The target was a PD-(D/E)XK endonuclease-like domain-containing protein.

Target sequence: MSNECVKPEIPQFPELTFEEERHLYYLNGLEVPSVTTLMKPLSSDFYSTVDPEVLNKAAKRGTAIHNAVENYAKFGIEDIPPVYAGYFAGFREWWDGRKPEVLATETKVYHKILRYAGTVDLLCIIDGRVTLVDYKTSAQVNSKLCAVQLEAYDRAWESHDIKVDDRLILHLSKKGYQEVRFPRSGKCWSVFSSLMTIKNYMNE

Starting minibinder sequence: MESESEEEEREDELDELEDKIVSALEDMGFAIWIMVNTPGLSEEFRKEVFAFYKKNAEKIKEALKKIKELL

Predicted starting complex, target first:
């Protein structure tokens, strides 16, 4: 039984700003690295053998589906390109079954001390547990990359005294969904810390 | 005598505690790096960075105590 079902208030971060055109985060006007930028050495290696046309098509699909599920989570709006209707149906099956209580969606967060930032797809309550959710729509999901990404977000929330109980990937496909859950992991944090070390060294 | 499953569980817990210690040491290193290498570091932020350093030192202490209990 979890005593963590008290609904936390998610702080607003006026000090954190985002420049959409350049996809850059600023903390009090100073540029800080994003989770996705820090992860590029690993993600680039993973995708190095994928046809660029396939990768571009997957990125466009991901953007369209992310926008649709975000609009639904925020406003209850069902507005999805027909070609992706199956992905959205999978999302709705998950949503209607799990009945998440939204705490934040498409929300910018940063690590208070280590000063990296990112955008969290969904922070919600499921079965009384604060749950960090990231949507994936690619045909293949790299569990190791996902675990590192979720760890970085988890640690960012922790730095603001927001305890995340569960971390999951919601993998959406034309046929439905799959939840992939990740424990909090010191090994994944060490991977992310190494990526930060590399970035700091290269920026000296 | 513990079962094979119980031994495997203890080994997993020891591995996780080791990872917690390594992670905390890394965070303490970053905290020091920030304090040394951030020009114009505000006194308020410096206090927060040092508090973060101390919190991680406490995590190590707690993890070491748990490891001792398991060995």

All structures and binding outcomes described here were computed predictions, not measurements.

The first round replaced E to R at position 26 and F to R at position 45. Once these changes were made, the binder was predicted to grip the target more tightly than the starting design. On the binder's first helix, R26 extended the glutamate's hydrogen bonding from target S190 to S193, S194 and T197. On its second helix, R45 kept the phenylalanine's packing against target I113 and R115 and added hydrogen bonds to the backbone of K112 and I113. These bonds may have outweighed the like charge of R115. The pair became the incumbent.

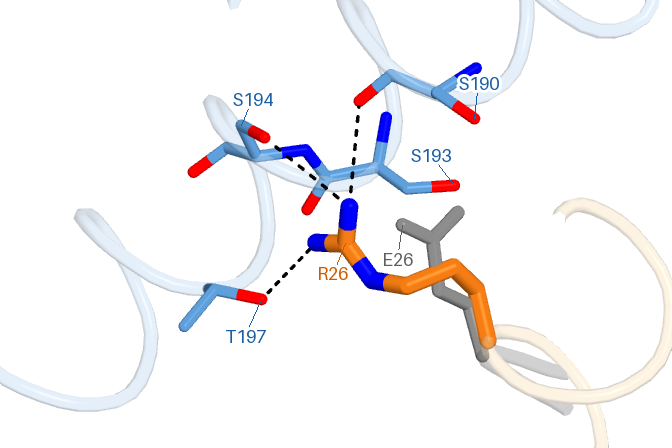
E to R at position 26 beside target S190, S193, S194 and T197, with the old side chain gray, the new one orange and target residues blue. These views use one predicted model apiece and draw its polar contacts as dashes; only those that persist from model to model count as bonds in the text.

The second round tried F to Q at position 30, which made the binder's predicted binding superior to the incumbent's. The phenylalanine had lain against target L114, S193 and M196. Glutamine still met L114 and M196, while hydrogen bonding to T197 and the backbone of S193. This partly polar patch apparently suited a side chain that could both pack and bond. Q30 was carried forward.

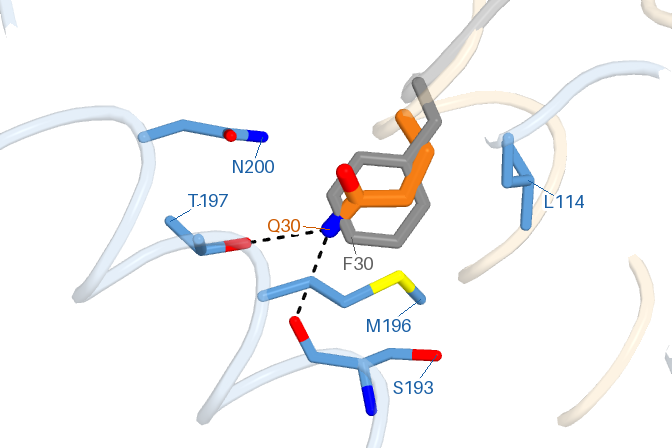
F to Q at position 30, with target L114, S193, M196 and T197.

The variant with E to Q at position 48 and V to R at position 49 was predicted to bind far worse. Binder E48 had rested on target I113, and V49 had grazed it. The variant could not be placed reliably on the target, so the cause was unclear, though a long, charged arginine may have fitted poorly beside that hydrophobic residue.

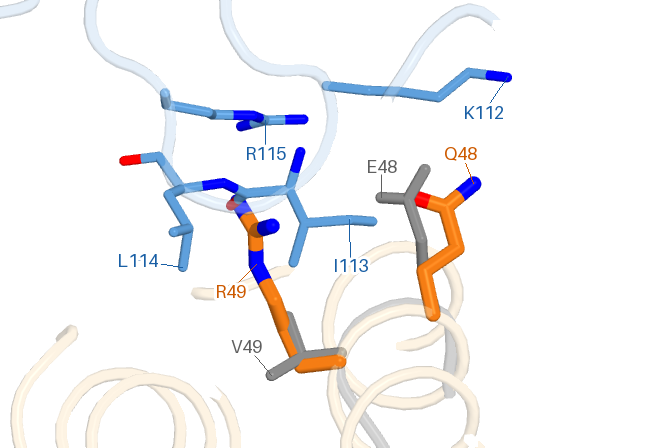
E to Q at position 48 and V to R at position 49, laid onto the earlier pose near target I113 and R115.

With R to E at position 45 and F to Y at position 52, the modelled grip became far looser than the incumbent's. Tyrosine preserved the phenylalanine's packing on target H111, I113 and L114. Glutamate, however, gave up the arginine's backbone bond to I113 and its packing on R115, and only brushed target N28. That loss was the more visible change, but the tyrosine could not be cleared.

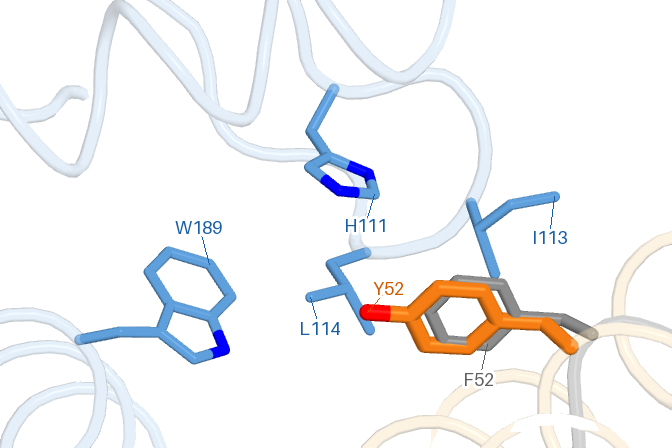
F to Y at position 52, with target H111, I113 and L114.

In terms of predicted binding, R to M at position 26 and D to T at position 27 left the binder on par with the incumbent. Methionine packed on target S190 and S193 without the arginine's hydrogen bonds, and threonine kept the aspartate's bond to target W189. The bonds from position 26 therefore looked dispensable in this setting. The incumbent was retained.

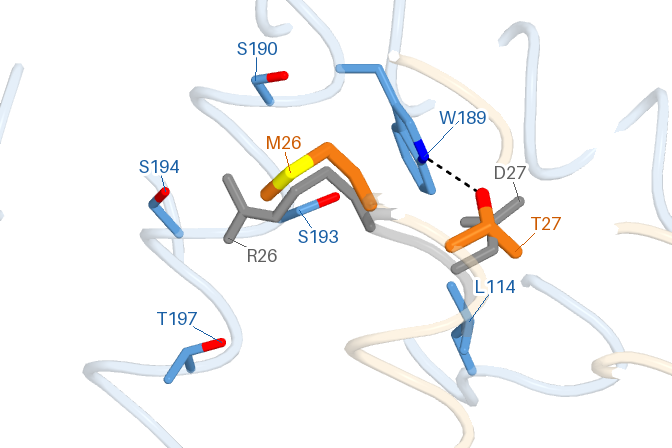
R to M at position 26 and D to T at position 27, with target W189, S190 and S193.

The variant carrying W to R at position 33 and R to Y at position 45 was computed to bind worse. The tryptophan had spread across target N200, Y201 and E204, whereas arginine scarcely reached E204. Tyrosine kept the bond to the target's I113 backbone and packed on I113 and R115. Losing the broad indole surface was a plausible cost, although either replacement could have contributed.

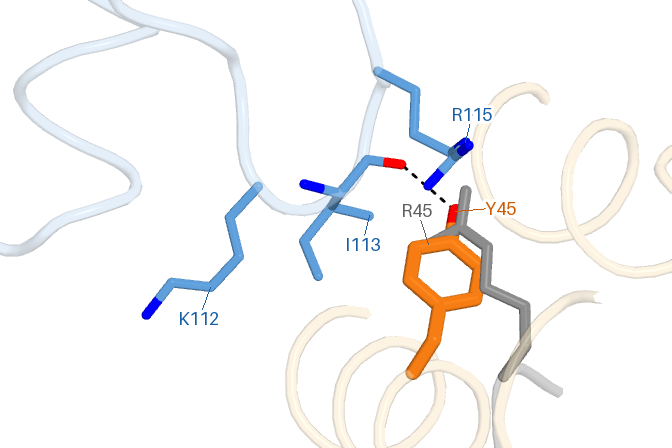
R to Y at position 45, with target K112, I113 and R115.

Once R to Q at position 45 was made on its own, the binder was expected to hold the target far more loosely. Glutamine lost the backbone bond to target I113 and the packing on R115, making only glancing contact with N28. On the other helix, binder S23 lost its bond to target R155, and binder R26 its bonds to S190. Arginine thus appeared to help seat the whole binder, and relieving the like charge did not compensate.

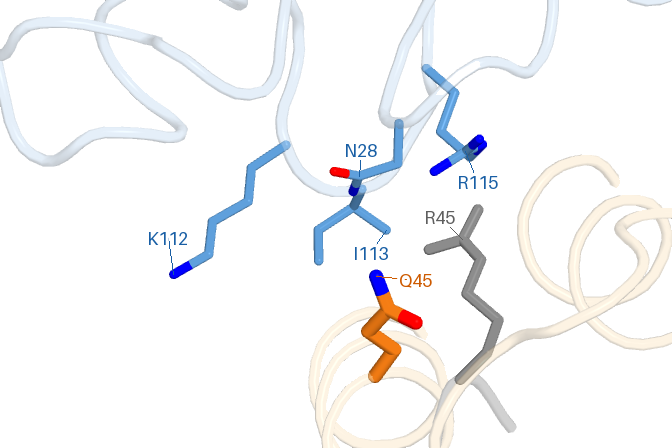
R to Q at position 45, with target N28, I113 and R115.

The next round, I to V at position 34 and R to E at position 45, made predicted binding inferior to the incumbent's. Valine packed on target L114 and R115, where isoleucine had only skimmed I113 and L114. Glutamate again lacked the I113 backbone bond and hardly met R115, despite their opposite charges. Binder Q30 also lost its bonds to target S193 and T197.

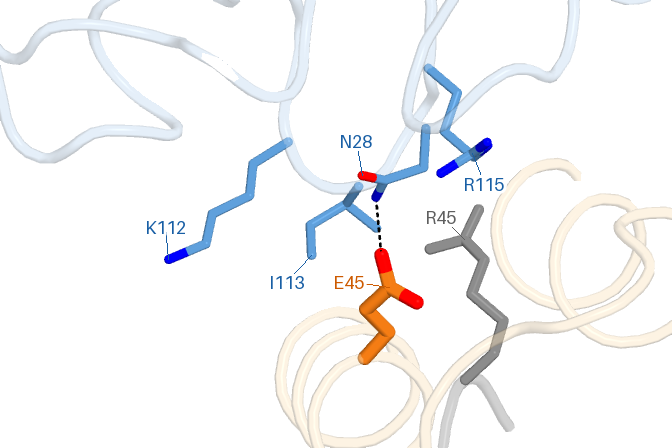
R to E at position 45, with target N28, I113 and R115.

The variant with D to I at position 27 and R to Q at position 45 was predicted to bind worse. Isoleucine traded the hydrogen bond to target W189 for packing on L114 and W189, glutamine kept no lasting contact, and the binder shifted on the target. The setback was smaller than with Q45 alone, so the isoleucine may have offered partial compensation.

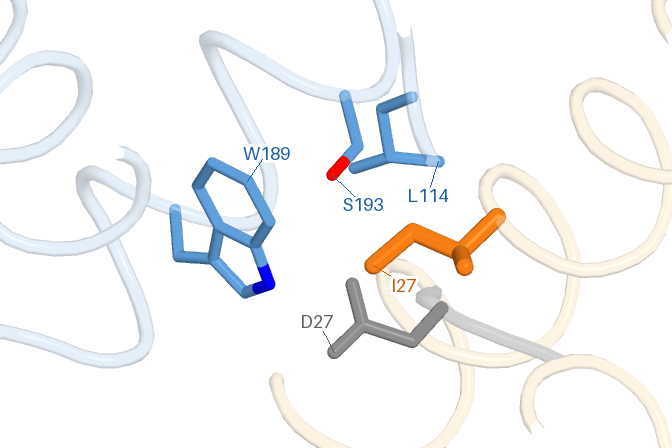
D to I at position 27, with target L114, W189 and S193.

After D to G at position 19 and R to L at position 45, the predicted grip was far looser. Binder D19 had touched target S185 and bonded to the backbone of G186. Neither glycine nor leucine had a side chain capable of hydrogen bonding, and glycine tends to destabilize helices. No dependable arrangement emerged to show which change mattered more.

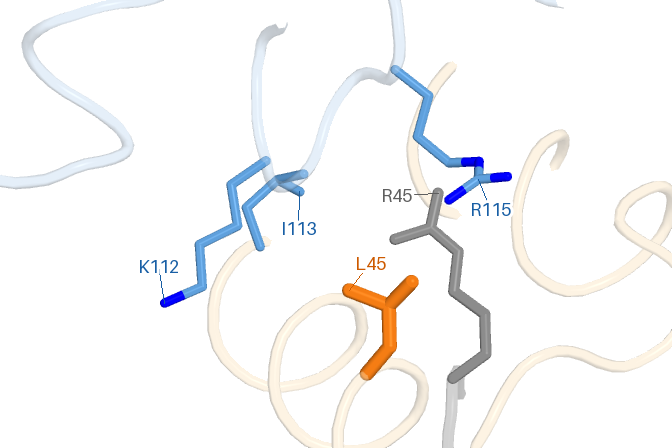
R to L at position 45, with target K112, I113 and R115.

For modelled binding, R to K at position 26 and W to R at position 33 left the binder inferior to the incumbent. Lysine kept the packing on target S190 and S193 and the bond to S194, but not the bonds to S190. Arginine at position 33 met only target N200, leaving Y201 and E204 uncovered. This again suggested that the tryptophan's breadth was useful.

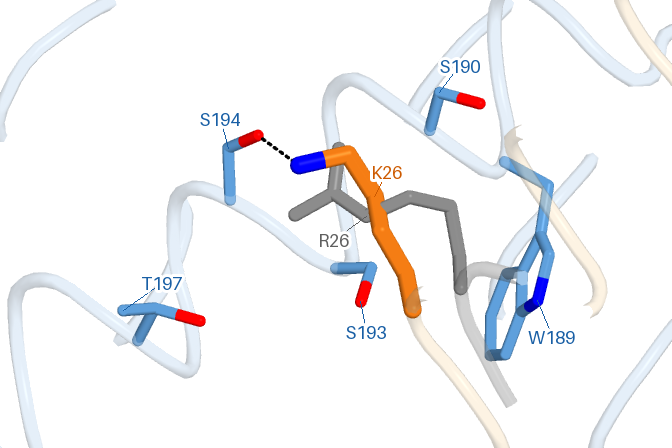
R to K at position 26, with target S190, S193 and S194.

The variant combining R to K at position 26 with D to N at position 27 was predicted to bind about as well as the incumbent, which stayed. Lysine packed on target S190 and S193 without hydrogen bonds, while asparagine preserved the bond to W189. Position 27 apparently needed no negative charge. The tolerance of lysine here also pointed to the loss of W33 as the previous round's likelier problem.

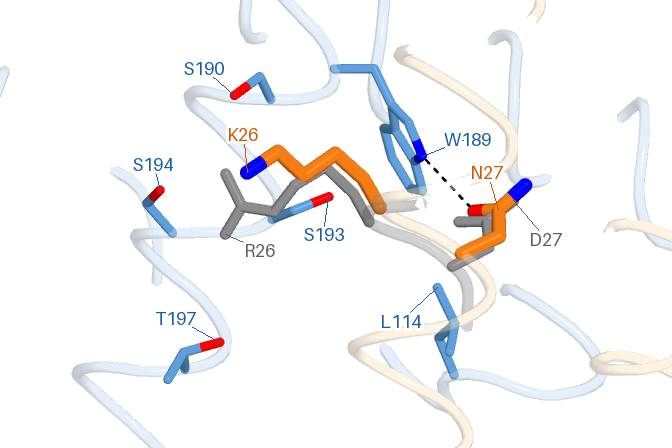
R to K at position 26 and D to N at position 27, with target W189, S190 and S193.

Once R to Y at position 45 and E to Y at position 48 were made, the computed grip loosened. Y45 again bonded to the target's I113 backbone and packed on I113 and R115, but Y48 only grazed I113, on which the glutamate had rested. Keeping the backbone bond was evidently not sufficient, though the contacts did not settle which tyrosine was responsible.

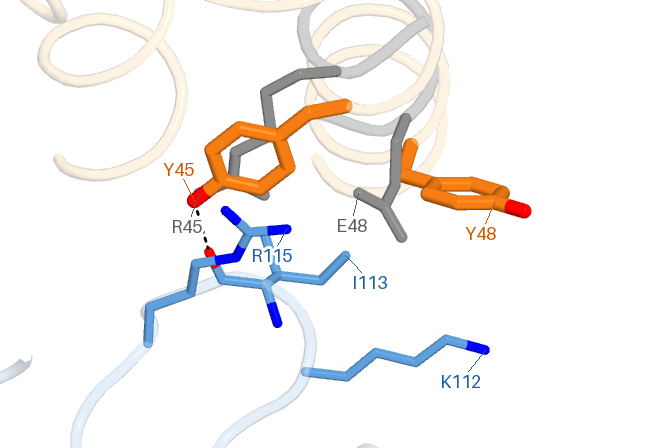
R to Y at position 45 and E to Y at position 48, with target I113 and R115.

The pairing of N to P at position 37 and R to D at position 45 made predicted binding far inferior. The asparagine's faint contact with target E204 disappeared, and proline may have disturbed the binder's first helix. Aspartate, much shorter than arginine, lost the bond to target I113 and scarcely touched R115. As with glutamate, an opposite charge brought no salt bridge from this position.

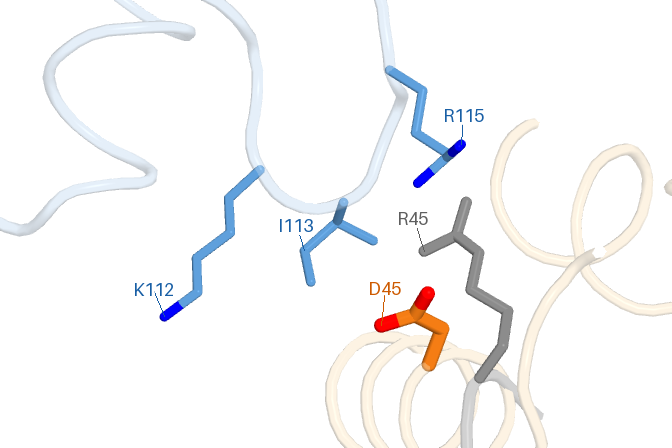
R to D at position 45, with target K112, I113 and R115.

The variant with only F to V at position 52 was expected to bind far worse. The phenylalanine ring had packed against target H111, I113 and L114, and with valine no convincing complex was modelled. The small, branched side chain probably could not fill that hydrophobic patch, and it is also less favorable in a helix.

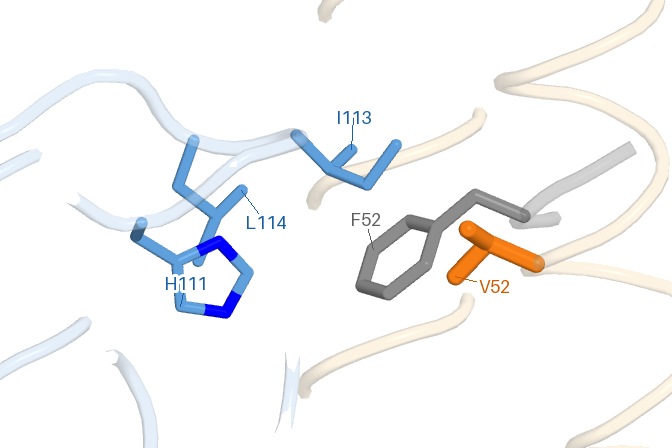
F to V at position 52, with target H111, I113 and L114.

With D to W at position 27, the binder was predicted to grip far more loosely. In place of the aspartate's bond to target W189, tryptophan bonded to that residue's backbone and packed on L114, W189, F192, S193 and M196. Yet binder Q30 lost its contact with L114, and binder S23 its bond to R155. The large ring seemed to gain its contacts by displacing its neighbors.

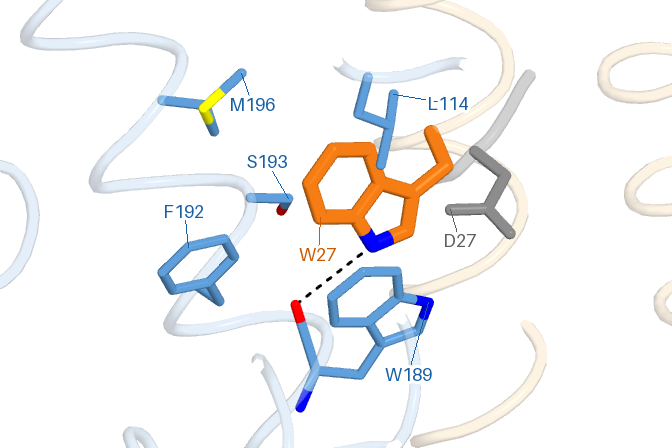
D to W at position 27, with target L114, W189, F192, S193 and M196.

In predicted binding, E to K at position 9 and V to L at position 22 made the binder superior to the incumbent. Neither residue at position 9 held a contact with the target. Leucine settled against target G186, where valine had only brushed G186 and S190. Its longer reach may have helped, although an indirect effect of the lysine could not be excluded. Both replacements were carried forward.

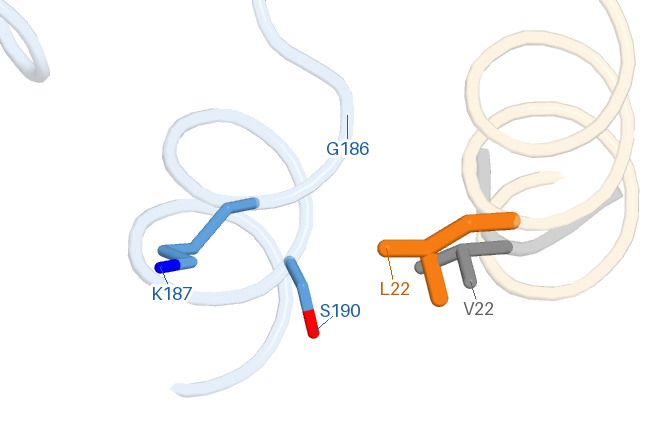
V to L at position 22, with target G186, K187 and S190.

The variant with L to I at position 14 and R to T at position 26 was predicted to bind better. Position 14 stayed clear of the target. Threonine gave up the arginine's bonds to target S190 and S194 and packed on W189, while binder Q30 gained a further bond to S193. A compact residue may have let the helix sit more snugly, but the replacements were not tested apart. Both were kept.

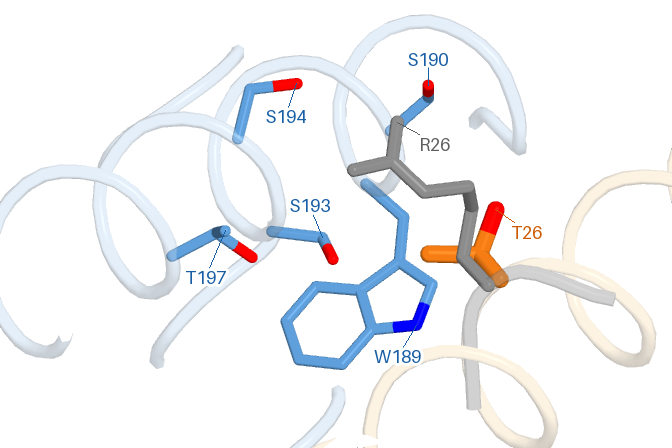
R to T at position 26, with target W189, S190, S193 and S194.

This design was the best overall, with a confidently modelled interface and far better predicted binding than the start. It carried K9, I14, L22, T26, Q30 and R45 in place of the original residues.

Final sequence: MESESEEEKREDEIDELEDKILSALTDMGQAIWIMVNTPGLSEERRKEVFAFYKKNAEKIKEALKKIKELL

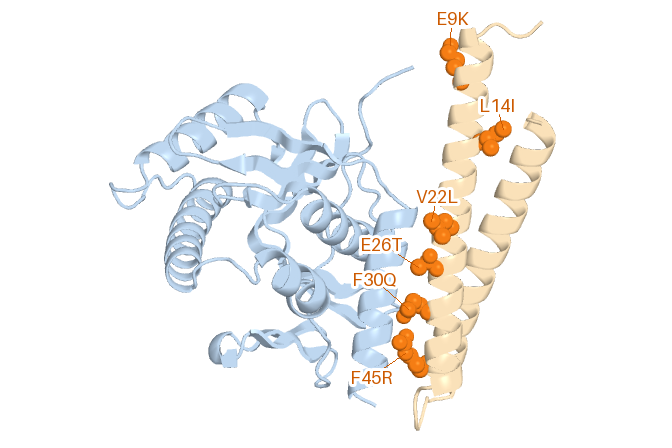
The final complex, with the target pale blue, the binder pale orange and side chains that differ from the start as orange spheres.

The predictions favored a binder whose second helix held the target's stretch from H111 to R115. That meant arginine at position 45 to reach the I113 backbone and a phenylalanine ring at position 52, with binder E48 resting on I113 and forming a salt bridge to R115. Every variant that replaced R45 fared worse, including those with acidic residues.

On the first helix, the predictions favored glutamine at position 30 to pack and bond around target S193 and T197, and tryptophan at position 33 to cover N200 and Y201. Position 27 suited a small polar residue bonding to target W189. Position 26 tolerated varied side chains, with threonine in the best design. Binder D19 and L22 met target G186, and binder S23 bonded to R155. The changes to avoid on this evidence were shrinking F52, putting tryptophan at position 27 and, less certainly, placing arginine at position 33 or 49, or glycine or proline in the first helix.